Scientist: How does a small helical protein grip a surface where greasy aromatic rings lie among charged side chains? That is the problem posed by this DinB superfamily protein from Bacteroidota.

The target sequence: MPLNRTETQILRKHLIESLSGEKAHITFERVVADFPLNAINKKVAGIPHSPWDLVEHMRLAQRDIIDFIQNPNYREMKWPDDYWPNAETDTKTWNESIEGFMADRNALIRLIEDNSINLFAPIAHVPDYTIFREIIIMANHHSYHTGQLLYLKRVFKS

The starting 64-residue minibinder: RTVDEDRIARMREIQEEVREVLGDNSPDLVDEIELMIEADNLGYMLALAERKLARVQYRAAQAQ

In silico complex, binder last:
Amino acid sequence: MPLNRTETQILRKHLIESLSGEKAHITFERVVADFPLNAINKKVAGIPHSPWDLVEHMRLAQRDIIDFIQNPNYREMKWPDDYWPNAETDTKTWNESIEGFMADRNALIRLIEDNSINLFAPIAHVPDYTIFREIIIMANHHSYHTGQLLYLKRVFKS
Amino acid sequence: RTVDEDRIARMREIQEEVREVLGDNSPDLVDEIELMIEADNLGYMLALAERKLARVQYRAAQAQ
């Protein structure tokens, strides 16, 4: 049976909550708050990504999903080079990446809040690829990399 | 037999489907998927490869 209006509203609420993960873990914005700026380009032995690599990767991956959802002329990004930064960053670009990630996450939230959008519709004529599916993947991706970022923050603040 | 072996097997099937759809234009995407098979996060790589195949198939159908 299809979801009724109340069930759909509950689903949308929990999808929005999953993008921040705040019911289950520390949020991205809390992790990046007061991040040690002298460490944003540093790597820990055995860990191939700096805090900068992770923040920018999170922004690029989210941008990719939004483009996939919204752009009928979507062109696939190329793995791996389009999914990761190719150089170290400065504080200005670090902050811009964070702001871009947050702005794009807010755009996803607005998309989920728009009741005229069918979350179960296929994206870009790709069968079995629904907006709902992509939001779940992006929420998991946010949580996964936020956890990695938190551990780097703790290492570098110690 | 492992979940990761099944994922790699599916990604190799996707390479063959790409060859069938794109013919002489397939090497770039086939080579990209070969790099994706080497990644640690094979579940994510497989999802990405399936998206790429579906888009290639869609564009080929539109071109007729």

Colleague: It has to cover the rings while finding partners for the polar groups it buries. All structures and changes in binding here come from computation, with nothing measured.

Scientist: What does Glu32→Leu do, in the binder's second helix?

Colleague: It brings a large predicted loss. Glu32 rests against target Lys78 and Trp79 and hydrogen-bonds to the Trp79 backbone. Leucine's side chain cannot make that bond, which may be why the mutant has no reliable pose.

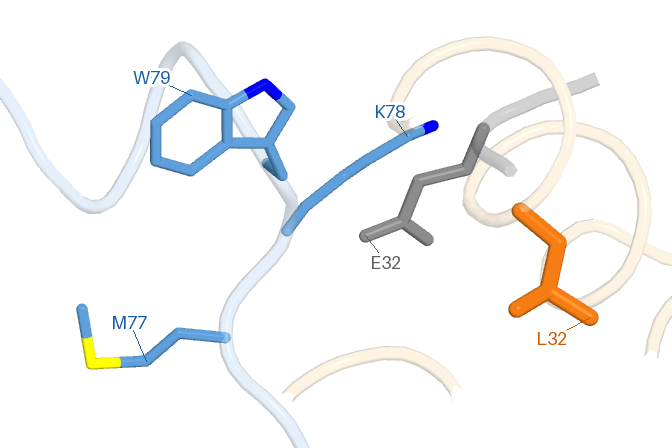
Glu32→Leu overlaid on the earlier pose near Met77, Lys78 and Trp79, with the old side chain gray, the new one orange and target residues blue. Here and below, any dashes link polar atoms that lie close in one sampled model; only those that persist from model to model count as bonds in the text.

Scientist: And Ala39→Asp, in the binder's loop?

Colleague: That is predicted to be beneficial and becomes the incumbent. Either residue only grazes target Trp79, so the local contacts don't explain it. Among the shifts elsewhere, binder Asn41 meets target Tyr144, and binder Ala54 trades target Val126 for Tyr129.

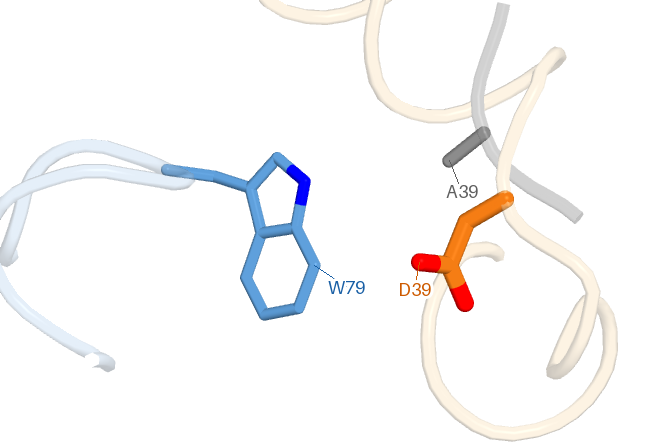
Ala39→Asp beside target Trp79.

Scientist: What about Met36→Trp + Arg55→Ser, in the second and third helices?

Colleague: The pair badly underperforms in silico, with no trustworthy pose. Met36 lies against target Trp79, while Arg55 forms a salt bridge with target Glu76 and hydrogen-bonds to the Tyr74 and His125 backbones. Serine lacks that reach and charge, but the bulky tryptophan could also be responsible.

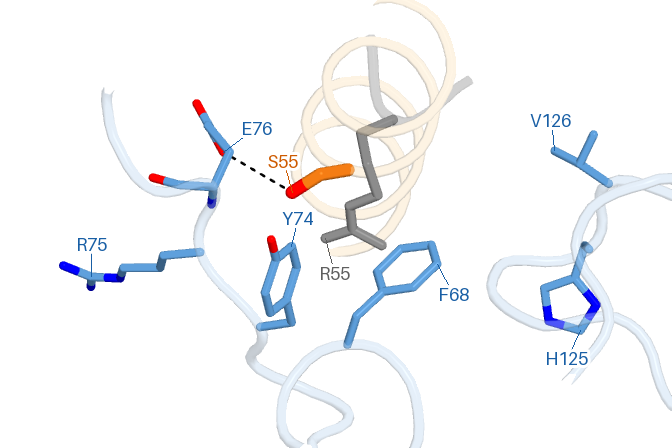
Arg55→Ser among target Tyr74, Glu76, His125 and Val126.

Scientist: How does Ala47→Leu fare, in the third helix?

Colleague: It is inferior by the score. Leucine presses against target Ile137, which alanine only brushes, but binder Tyr44 loses Ile137 and binder Asn41 loses target Tyr144. The added bulk seems to displace its neighbors.

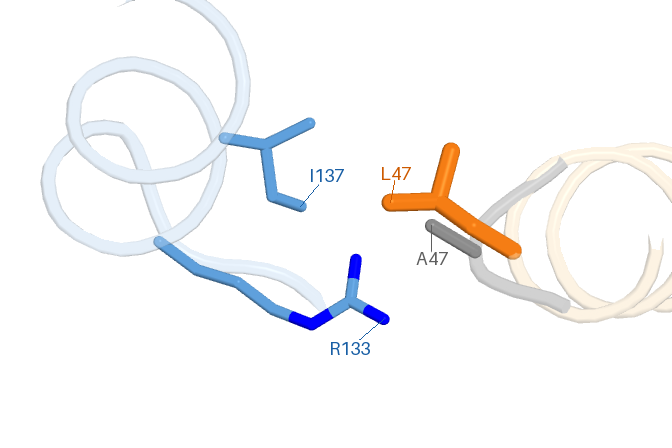
Ala47→Leu near target Arg133 and Ile137.

Scientist: Further along that helix, Glu50→Gln + Arg59→Lys?

Colleague: Together they give a predicted gain, and both join Asp39 in the incumbent. Gln50 replaces a salt bridge to target Arg133 with a hydrogen bond and adds packing against target Tyr129. Lys59 preserves the salt bridge to target Glu76. A neutral amide may sit more comfortably beside the ring, though neither substitution is tested alone.

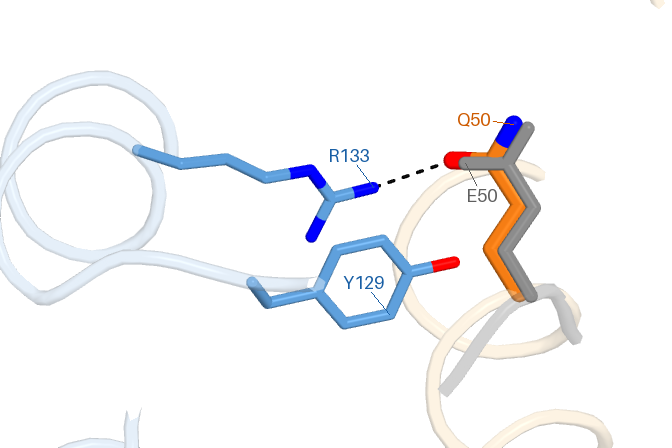
Glu50→Gln with target Tyr129 and Arg133.

Scientist: And Arg51→His, midway along the same helix?

Colleague: It outperforms the incumbent in silico and is carried forward. Arg51 forms salt bridges with target Asp64 and Glu134 and touches Phe68 and Tyr74. Histidine gives up those bridges but nestles against target Phe68, Tyr129 and Glu134, hydrogen-bonding to Arg133 and Glu134. A compact ring that can both donate and accept hydrogen bonds plausibly suits this mixed pocket.

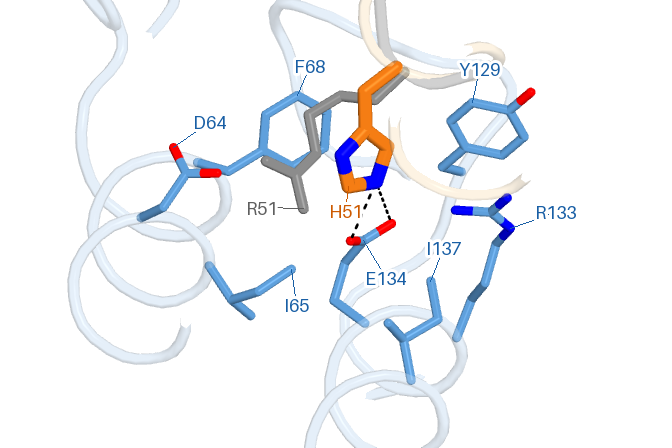
Arg51→His among target Asp64, Phe68, Tyr129, Arg133 and Glu134.

Scientist: What happens with His51→Tyr?

Colleague: The predicted loss is large, and no dependable pose emerges. Tyrosine's larger, rigid ring probably cannot fit where histidine does or reproduce its bonds to target Arg133 and Glu134.

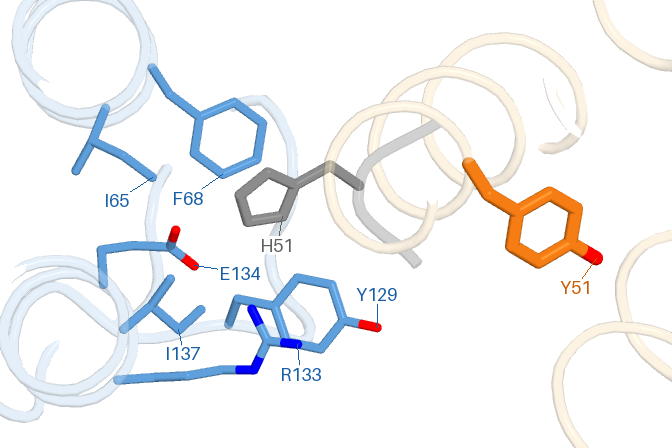
His51→Tyr overlaid on the earlier pose, near target Phe68, Tyr129, Arg133 and Glu134.

Scientist: Met36→Tyr + Leu48→Val, in the second and third helices?

Colleague: This mutant is predicted to be deleterious. Tyr36 still touches target Trp79, but where Leu48 covers both Trp79 and Tyr83, valine hardly reaches Tyr83. Binder Asp39, which rests on Trp79 in the incumbent, loses it too. Thinner coverage of these rings is a likely cause, though the substitutions cannot be separated.

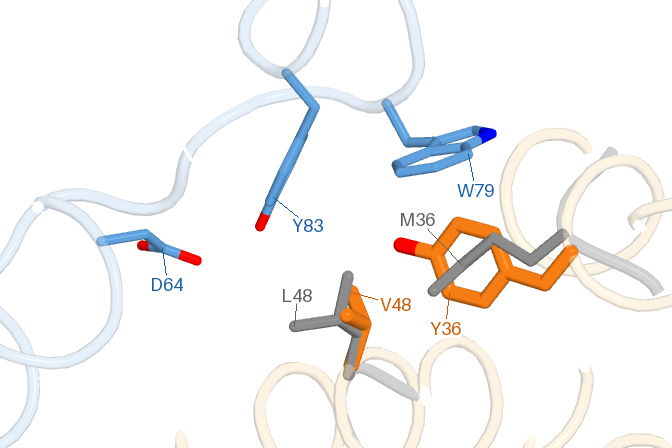
Leu48→Val + Met36→Tyr around target Trp79 and Tyr83.

Scientist: What does Arg55→Lys do?

Colleague: It is far inferior by the score. The incumbent's arginine pairs with target Glu76, hydrogen-bonds to His125 and the Tyr74 backbone, and touches Phe68 and Val126. Lysine stays against Phe68 and Tyr74 but pairs with target Asp64 instead, losing the rest. Charge alone seems insufficient, since arginine's broad guanidinium group can engage several partners at once.

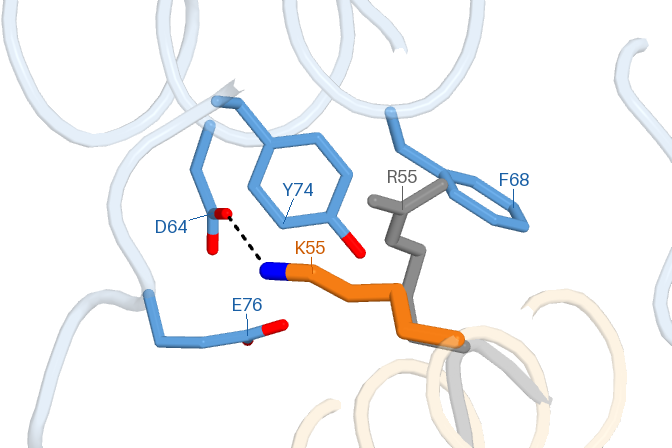
Arg55→Lys near target Asp64, Phe68, Tyr74 and Glu76, with the old binder overlaid on the new pose.

Scientist: And Tyr44→Asp, early in the third helix?

Colleague: That is predicted to be strongly deleterious. Tyrosine lies across target Ile137 and His141, whereas aspartate scarcely meets His141. Binder Ala47 also loses Ile137, and Gln50 loses target Tyr129 and Arg133. A short, charged side chain is presumably poor cover for this patch.

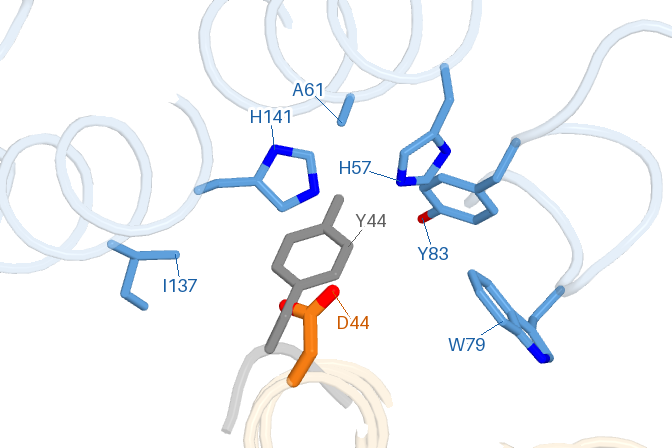
Tyr44→Asp near target Ile137 and His141.

Scientist: How about Tyr44→Ile + Met45→Tyr?

Colleague: Those produce a large predicted loss. Ile44 retains target Ile137 and His141, and Tyr45 touches target Trp79 as methionine does. Binder Asn41 gains a hydrogen bond to target Tyr144, while binder Ala54 slips off target Val126. These modest shifts don't account for the drop or show which substitution causes it.

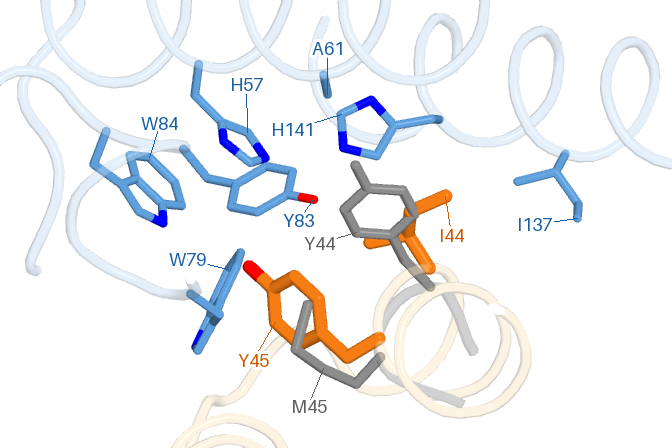
Tyr44→Ile + Met45→Tyr among target Trp79, Tyr83, Ile137 and His141.

Scientist: Ala54→Pro, within the third helix?

Colleague: It underperforms severely in silico, without a credible pose. Alanine tucks against target Val126 and Tyr129. Proline lacks the backbone hydrogen a helix needs, so it may distort the segment carrying binder His51 and Arg55.

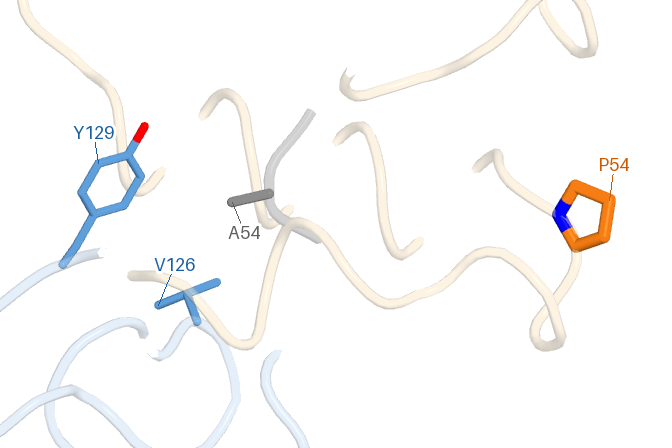
Ala54→Pro overlaid on the earlier pose beside target Val126 and Tyr129.

Scientist: What of Leu35→Val + Asp40→Tyr, in the second helix and the loop?

Colleague: The mutant is much inferior by the score. Valine loses leucine's faint contact with target Trp79 and Pro80, and position 40 only skims target Tyr144 either way. Binder Asp39 also leaves Trp79, and His51 leaves target Tyr129. The binder may be sitting differently, but the cause is unclear.

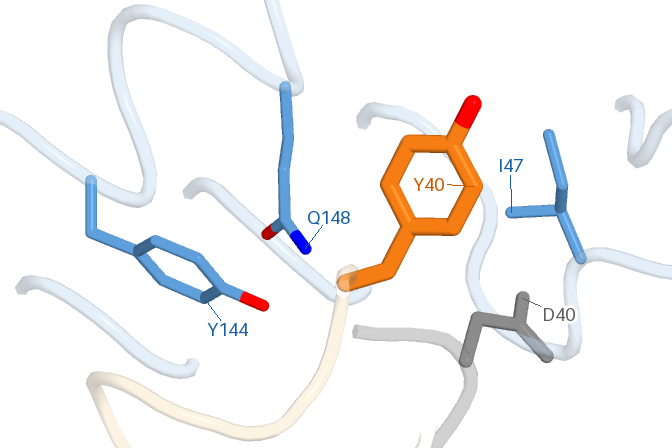
Asp40→Tyr near target Ile47, Tyr144 and Gln148, with the old binder overlaid on the new pose.

Scientist: And Glu32→Pro?

Colleague: A large loss is predicted, and the pose is uncertain. Proline removes glutamate's hydrogen bond to the target Trp79 backbone and may also bend the second helix.

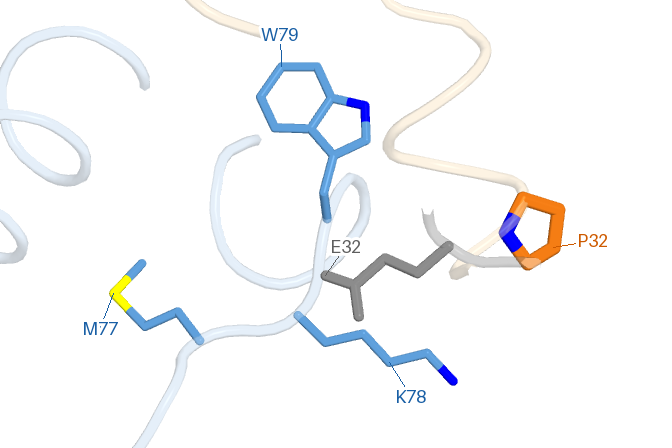
Glu32→Pro overlaid on the earlier pose by target Met77, Lys78 and Trp79.

Scientist: What about Glu32→Lys?

Colleague: It falls far below the incumbent in silico, again with no convincing pose. Lysine puts positive charge beside target Lys78. Like leucine and proline, it has no side-chain acceptor, suggesting that glutamate's bond to the Trp79 backbone anchors this helix.

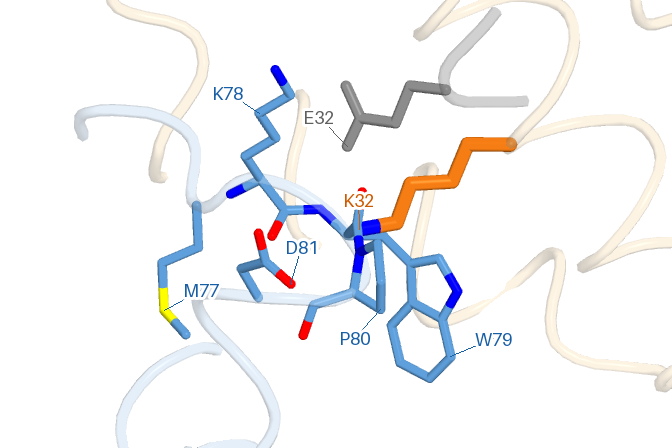
Glu32→Lys overlaid on the earlier pose near target Lys78, Trp79, Pro80 and Asp81.

Scientist: And Ala54→Phe?

Colleague: It comes with a predicted loss. The ring keeps target Val126 and reaches Pro127 and Asp128, but gives up alanine's contact with Tyr129, while binder Arg55 loses Val126. The space appears better suited to a small residue.

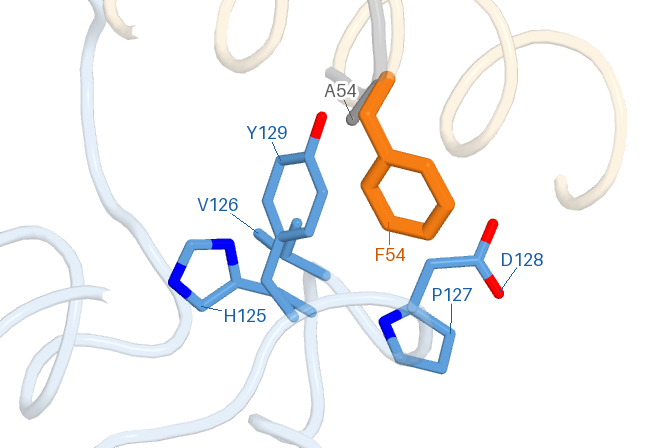
Ala54→Phe along the target loop from His125 to Tyr129.

Scientist: Which design comes out best overall?

Colleague: The one carrying Ala39→Asp + Glu50→Gln + Arg51→His + Arg59→Lys. It far outperforms the start in silico, and its interface is modelled with confidence.

Its sequence: RTVDEDRIARMREIQEEVREVLGDNSPDLVDEIELMIEDDNLGYMLALAQHKLARVQYKAAQAQ

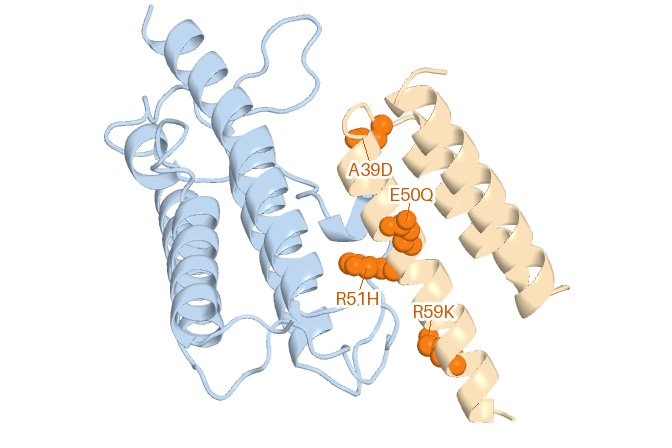
The whole final complex, with the target pale blue, the binder pale orange and side chains that differ from the start as orange spheres.

Scientist: So what does this target want from a binder?

Colleague: The predictions favor surrounding target Trp79 with binder Met36, Met45 and Leu48, while Glu32 bonds to its backbone. Aspartate is preferred over alanine at binder position 39, for unclear reasons. Along the third helix, they favor tyrosine at 44 over target Ile137 and His141, a compact polar ring at 51 between target Phe68 and Glu134, and arginine at 55 linking target Glu76 and His125. Small alanines suit binder positions 47 and 54, while Gln50 and Lys59, supported only as a pair, engage target Arg133 and Glu76.

They disfavor replacing binder Glu32 or Arg55, putting proline in the helices, placing an acid at 44, and adding bulk at 47 or 54 or a larger ring at 51. An extra hydrophobic contact seems of little value when it pushes neighboring side chains off the target.